# A nanobody against a DUF306 protein

A lone tryptophan, set in a strand, was the most distinctive residue of the site on this target, a DUF306 domain-containing protein from Micrococcales. Every structure and effect described here was predicted by computation, and none was measured.

Target sequence: MLETAQAALPLQITRAELGPDPILLLSGPGWAANFSCDWSLEGNGHRIDRNYSDGNILNDAAECTTQDLEFLIDQQIEAITSNAQMIDPIFQISGGIELRVHAETDIDPWVLGLPGITLVGIADKPQ

Starting nanobody: QWQLVESGGGLVQAGGSLRLSCTASGFTGRSVPMGWYRQTAGNEREWVAFISRDGRARYADSVKGRFTISRDNAKNTVYLQMNSLKPEDTAVYYCATYLIEGPENLTYWGQGTPVTVSS

Co-folded model of the target and the binder:
Amino acid sequence: MLETAQAALPLQITRAELGPDPILLLSGPGWAANFSCDWSLEGNGHRIDRNYSDGNILNDAAECTTQDLEFLIDQQIEAITSNAQMIDPIFQISGGIELRVHAETDIDPWVLGLPGITLVGIADKPQ
Amino acid sequence: QWQLVESGGGLVQAGGSLRLSCTASGFTGRSVPMGWYRQTAGNEREWVAFISRDGRARYADSVKGRFTISRDNAKNTVYLQMNSLKPEDTAVYYCATYLIEGPENLTYWGQGTPVTVSS
Repeated sequence: MLETAQAALPLQITRAELGPDPILLLSGPGWAANFSCDWSLEGNGHRIDRNYSDGNILNDAAECTTQDLEFLIDQQIEAITSNAQMIDPIFQISGGIELRVHAETDIDPWVLGLPGITLVGIADKPQ
Repeated sequence: QWQLVESGGGLVQAGGSLRLSCTASGFTGRSVPMGWYRQTAGNEREWVAFISRDGRARYADSVKGRFTISRDNAKNTVYLQMNSLKPEDTAVYYCATYLIEGPENLTYWGQGTPVTVSS
């Protein structure tokens, strides 16, 4: 999974939107992604956090709009920090921005759509 | 050929109940996140409820405790049970999904089902 995602880098961000919940929706030439799990964007004076269990009082993703994501436009995902299965990856975005992702048992995963392949995030479950 | 079809709208007295359904056709074997929105004349659509791929539900504050969203993945159907209806719930109700197909981020909307709550 990680090798396939790394081979597609960099991923230019030309659209960024908040759906309900809020779902983070990112896209650009030749790719799209949604993040229907816990996620946070942090760096370069920005912090937006959607976390079910985080006690952060700036849990502001539910109070944000798509306009609050404009700092991502024309940035790009440059690197991914994760294990080979991409459990809880960190997406390194230009401008010193990190997108952190956490998928728990029974919470929504993330999806990364590339040409000819769709990568679906996984959670670490007791089995 | 991707379609969302809402049903179950109608006229109901205040304090009454309705159950809306949204059936997805044209794609099979996939759970997708689904939401309900509503729109009154002259206003933008407002979010009402959301259900995740694995059945986790969230609600707008205005409907918490009165509305329940659920899903039946075998039927590709999402339900909105609306109880204790108020005149301010009068709107056209739309279902929507957020789908990734390869490099495309796709939002699909249904045609809407009107709900009128009389006082």

Residues are numbered sequentially along each chain, not by an antibody scheme. Each candidate was made from the incumbent, the best design so far, and compared with it. The starting nanobody could not be placed reliably on the target.

## CDR3 and the target's strands

The first candidate changed proline 103 to valine in CDR3, and the predicted effect was large and positive. The nanobody now had a defined pose, with Val103 against the target's Gly30, Trp31, Leu114 and Pro115. A branched hydrocarbon suits such a nonpolar patch, and removing proline's backbone constraint may also have helped the loop settle. This candidate became the incumbent.

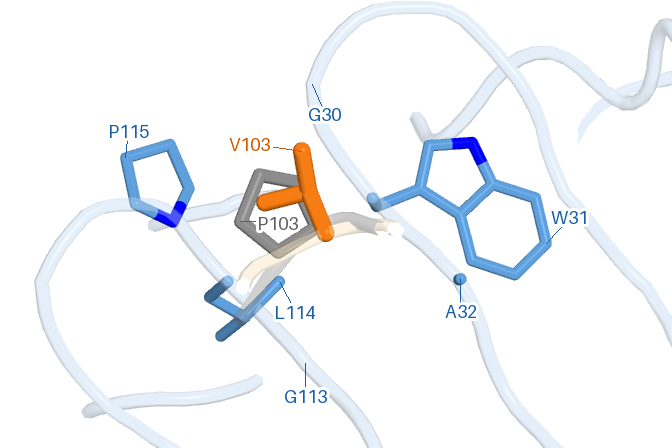
Proline 103 to valine, with the old side chain gray, the new one orange, and target residues including Gly30, Trp31, Leu114 and Pro115 blue. Only one of the repeated predictions is pictured each time, with dashes for its possible hydrogen bonds; only those that persist from model to model count as bonds in the text.

## Across the binding loops

The next candidate changed phenylalanine 50 to lysine, arginine 53 to histidine, aspartate 54 to leucine and arginine 58 to lysine, all in CDR2. The predicted effect was negative, so the incumbent stayed. Lys50 gained a salt bridge to target Asp21, but lost phenylalanine's packing with Pro20 and Ile23 and lay near the target's like-charged Arg50. His53 lacked arginine's hydrogen bond to target Ser36, and Lys58 made only faint contact. These losses may have outweighed Leu54's new packing against target Ile107.

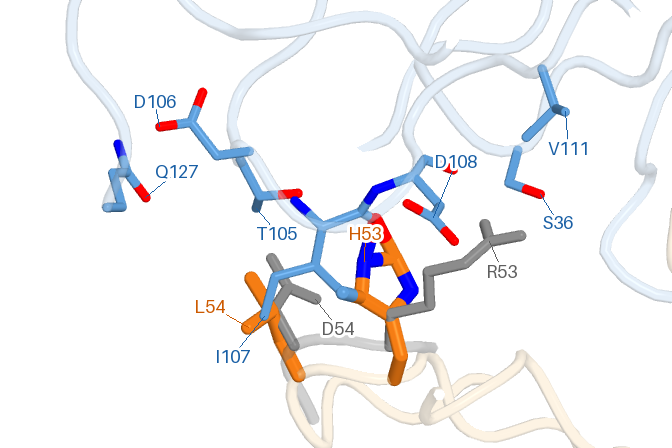
Arginine 53 to histidine and aspartate 54 to leucine, beside target Ser36, Asp106, Ile107 and Asp108.

Another candidate spanned all the CDRs, changing arginine 30 to leucine, arginine 56 to leucine, glycine 102 to glutamine and asparagine 105 to tryptophan. Its predicted effect was strongly negative, and it was discarded. No reliable pose remained. In the incumbent, Arg56 had paired with target Asp106, while Asn105 had rested on target Leu25 and hydrogen-bonded to the backbone of Leu26 and Ala33. Losing these polar anchors was a plausible cause, though no edit was isolated.

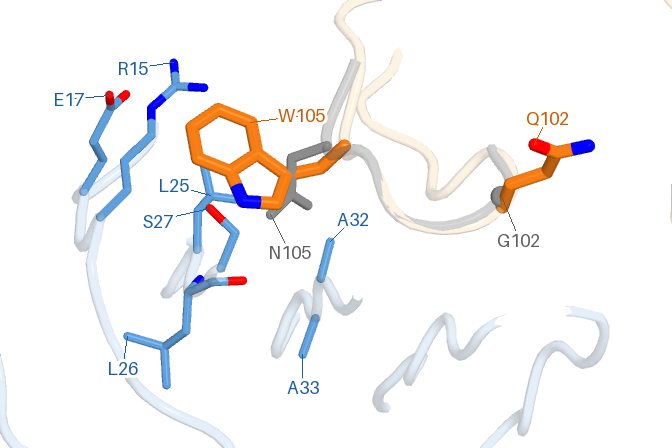
Asparagine 105 to tryptophan and glycine 102 to glutamine, with target Leu25, Leu26, Ser27 and Ala33.

## CDR2 and the aspartate cluster

Changing serine 52 to arginine in CDR2 had a positive predicted effect. Serine had made no lasting contact, whereas arginine lay against target Asp21 and Cys37 and formed salt bridges with Asp21, Asp38 and Asp106. Its long side chain ends in a broad, charged group that can engage several carboxylates, which probably offset the nearness of the target's Arg50. The edit was carried forward.

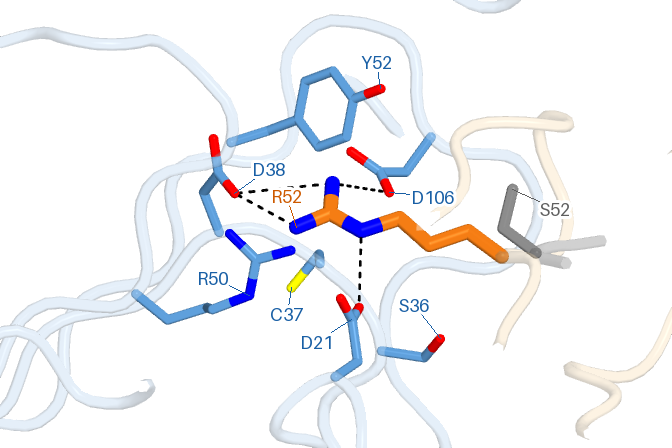
Serine 52 to arginine, among target Asp21, Cys37, Asp38, Arg50 and Asp106.

For arginine 52 to threonine, the predicted effect was negative. The short, neutral side chain only grazed target Asp21, Ser36 and Arg50, and the salt bridges disappeared. Arginine stayed.

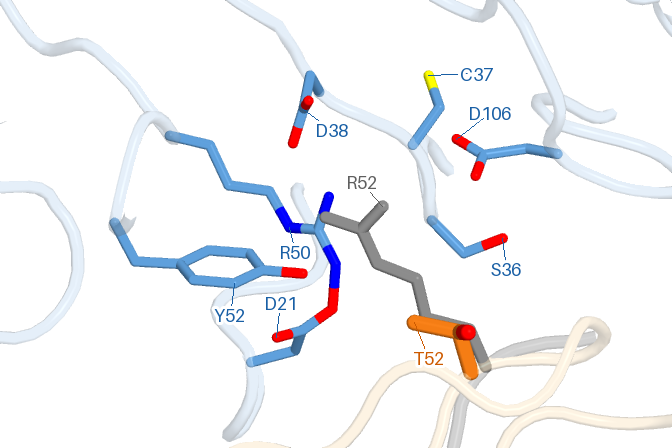
Arginine 52 to threonine, with target Asp21, Ser36, Asp38, Arg50 and Asp106.

Arginine 52 to leucine also gave a negative predicted effect and was dropped. Leucine packed against target Asp21 and Ile23, but nonpolar contact apparently could not replace charge pairing.

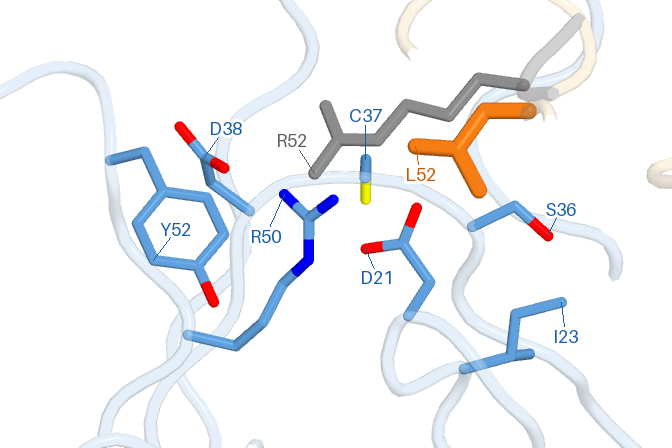
Arginine 52 to leucine, near target Asp21, Ile23, Cys37 and Asp38.

With arginine 52 to tyrosine, the predicted effect was again negative. The ring met the target's own Tyr52 and left the aspartates without their arginine partner, while binder Arg58 lost its hydrogen bond to the backbone of target Asp21. Bulk alone seemed insufficient, and the incumbent stood.

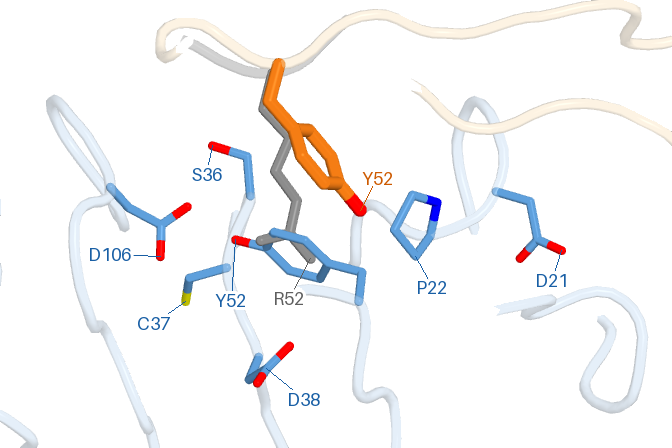
Arginine 52 to tyrosine, with the target's Asp21, Asp38, Tyr52 and Asp106.

## The CDR2 and CDR3 surfaces

The following candidate changed arginine 53 to proline, aspartate 54 to glycine and arginine 58 to asparagine in CDR2, and isoleucine 100 to valine in CDR3. The predicted effect was positive, making it the incumbent.

Binder Asp54 had sat near target Asp106, and binder Arg58 near target Arg50. Their neutral replacements touched the target only lightly but removed those like-charge pairings. Pro53 kept contact with target Ile107 while giving up Asp108, and Val100 covered target Ala32, Ala33, Asn34 and Val111, as isoleucine had. The binder's Pro33 also came to rest on target Ser36. Relief of repulsion was a reasonable explanation, but the credit belonged to the set.

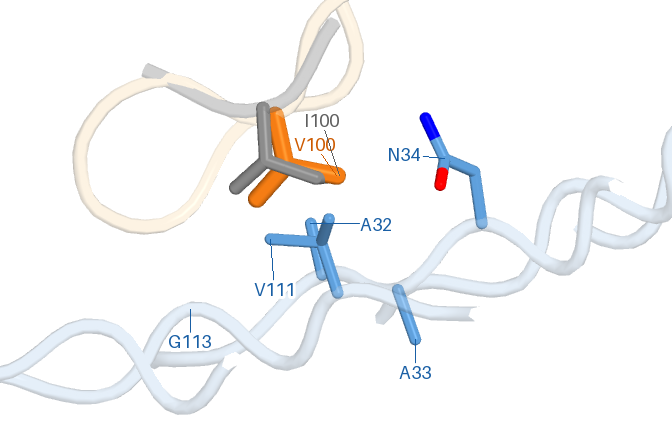
Isoleucine 100 to valine, against target Ala32, Ala33, Asn34 and Val111.

Tyrosine 98 to phenylalanine, in CDR3, was about neutral in predicted effect. Tyrosine had contacted target Pro20, Ile23 and Leu25, and phenylalanine retained only Pro20, while binder Asn58 gained a hydrogen bond to the backbone of target Asp21. The hydroxyl seemed dispensable, but the incumbent kept it.

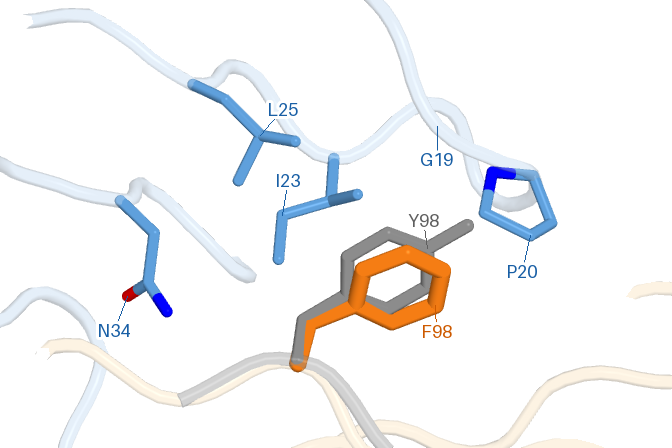
Tyrosine 98 to phenylalanine, beside target Pro20, Ile23 and Leu25.

Arginine 52 to tyrosine was then tried in the altered CDR2, with a negative predicted effect. This time tyrosine hydrogen-bonded to the backbone of target Asp21 and leaned on Ile23 and Ser36. The salt bridges were gone, as was binder Phe50's contact with target Asp21. Arginine was retained, having been favored in both backgrounds.

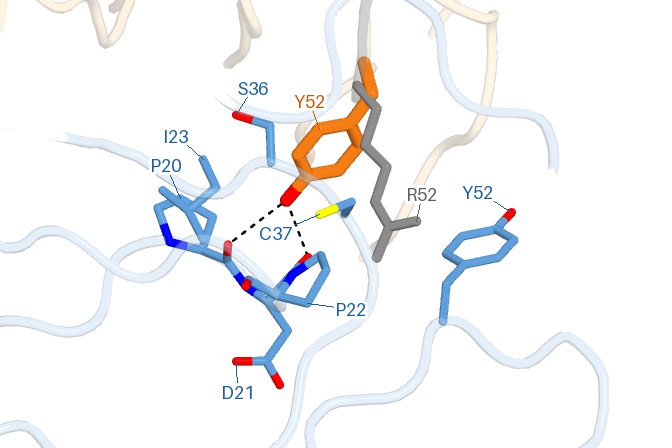
Arginine 52 to tyrosine, near target Asp21, Ile23, Ser36 and Cys37.

Changing arginine 56 to tyrosine in CDR2 had essentially no predicted effect, so it was not adopted. Both side chains lay against target Tyr52, but only arginine formed a salt bridge with Asp38. That bridge appeared to matter less than those from binder Arg52, although a new hydrogen bond from Asn58 to the target's Asp21 backbone may have compensated.

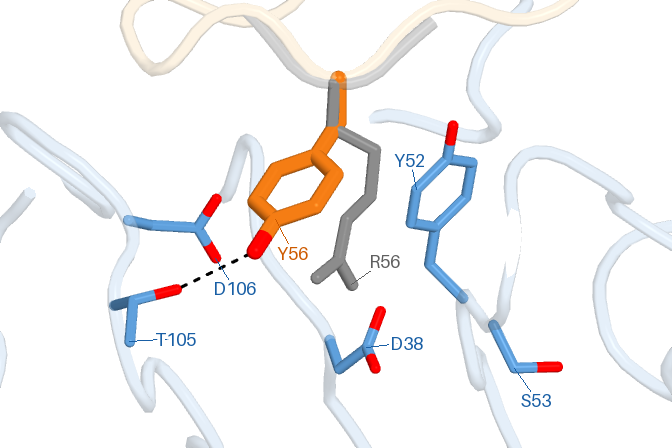
Arginine 56 to tyrosine, with target Asp38, Tyr52 and Asp106.

A further candidate combined arginine 30 to serine, glycine 54 to threonine, tyrosine 98 to tryptophan and valine 100 to isoleucine. The predicted effect came out negative, and none was kept. Thr54 gained hydrogen bonds to target Asp108, Trp98 lost contact with target Leu25, and Ser30 gave up arginine's faint contacts. Ile100 had the same partners as valine. Notably, the unedited Arg52 gained a salt bridge to target Asp108 but stopped packing against Asp21 and Cys37. The edits may therefore have pulled a useful neighbor out of position.

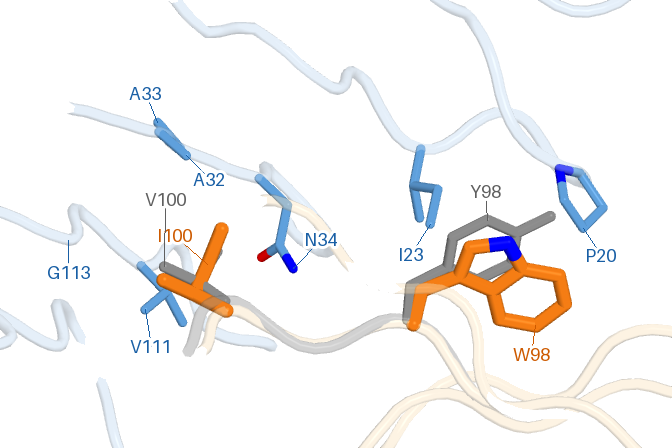
Valine 100 to isoleucine and tyrosine 98 to tryptophan, with target Pro20, Ile23, Ala32, Asn34 and Val111.

Next came phenylalanine 50 to aspartate, arginine 52 to lysine, asparagine 58 to leucine and asparagine 105 to arginine. Their predicted effect was large and negative, leaving the incumbent in place. Asp50 put a negative charge beside target Asp21, against which Leu58 also packed. Lys52, although positive, engaged target Ser36 and formed no salt bridge. Arg105 paired with target Glu17 and hydrogen-bonded to Ser27, but approached the target's Arg15 and lost asparagine's bonds to the backbone. Several of these changes could have contributed.

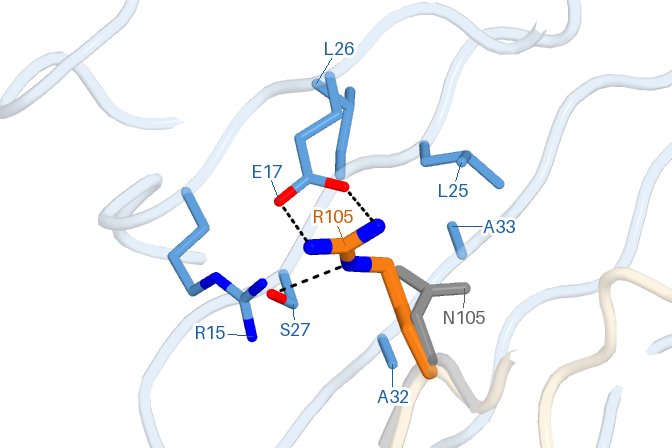
Asparagine 105 to arginine, among target Arg15, Glu17, Leu25, Leu26 and Ser27.

## The rim of the interface

One candidate changed serine 31 to isoleucine and methionine 34 to arginine in CDR1, proline 53 to glycine in CDR2, and leucine 106 to valine in CDR3. It had a positive predicted effect and became the incumbent. Position 31 traded a backbone hydrogen bond to target Asp108 for packing against Ile107, which Gly53 now only brushed. Isoleucine may have taken over proline's nonpolar role there. Binder positions 34 and 106 made no persistent contact before or after, so contacts could not explain any part they played.

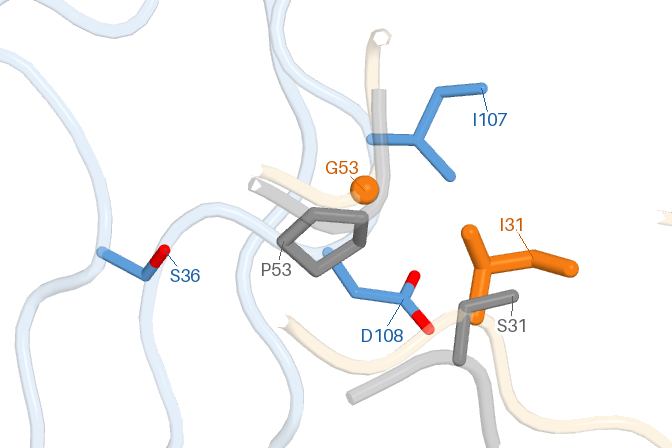
Serine 31 to isoleucine and proline 53 to glycine, near target Ser36, Ile107 and Asp108.

Glycine 102 to methionine, in CDR3, produced a negative predicted effect and was set aside. Both residues merely skimmed target Gly113 and Leu114, so the contacts offered no explanation. The loop may have benefited from glycine's backbone freedom.

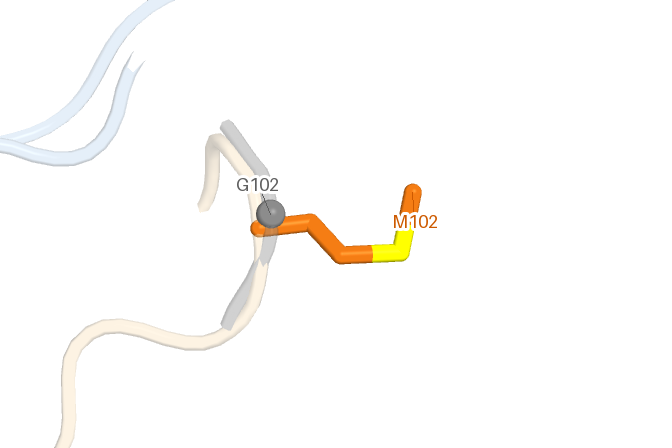
Glycine 102 to methionine, with no target residue near enough to be drawn.

## The whole interface

The best design overall was the candidate that introduced Ile31, Arg34, Gly53 and Val106. It also carried Arg52, Gly54, Asn58, Val100 and Val103 from earlier edits. Relative to the start, the predicted effect was large and positive, and the interface was modelled with confidence.

Final nanobody: QWQLVESGGGLVQAGGSLRLSCTASGFTGRIVPRGWYRQTAGNEREWVAFIRGGGRANYADSVKGRFTISRDNAKNTVYLQMNSLKPEDTAVYYCATYLVEGVENVTYWGQGTPVTVSS

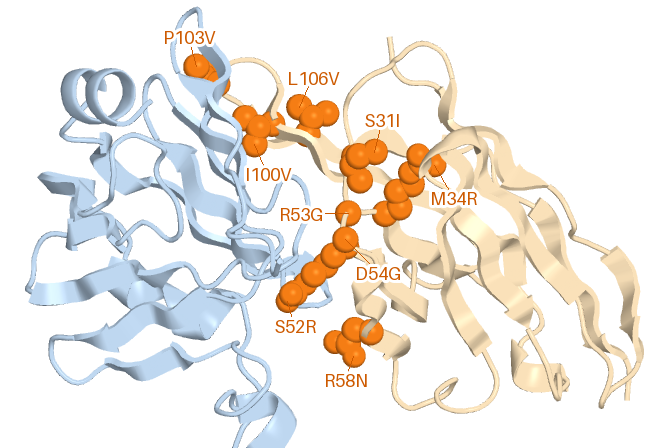
The final complex, with the target pale blue, the binder pale orange, and side chains that differ from the start as orange spheres.

The predictions favored a binder that combined nonpolar packing with well-placed charge. In CDR3, this meant valine at 103 on the target's Trp31 patch, a branched hydrocarbon at 100, an aromatic ring at 98, and asparagine at 105 to bond with the target's backbone. In CDR2, it meant arginine at 52 reaching target Asp21, Asp38 and Asp106, while position 56 accepted arginine or tyrosine. Binder Trp47 and Phe50 covered target Pro20, and binder Ile31 covered target Ile107.

The clearest evidence supported Val103 and Arg52, each introduced alone. The predictions disfavored neutral replacements at 52 and methionine at 102. Less certainly, because those edits came in groups, they argued against charge at 50, bulky residues at 105, and side chains at 54 or 58 that faced a like charge on the target.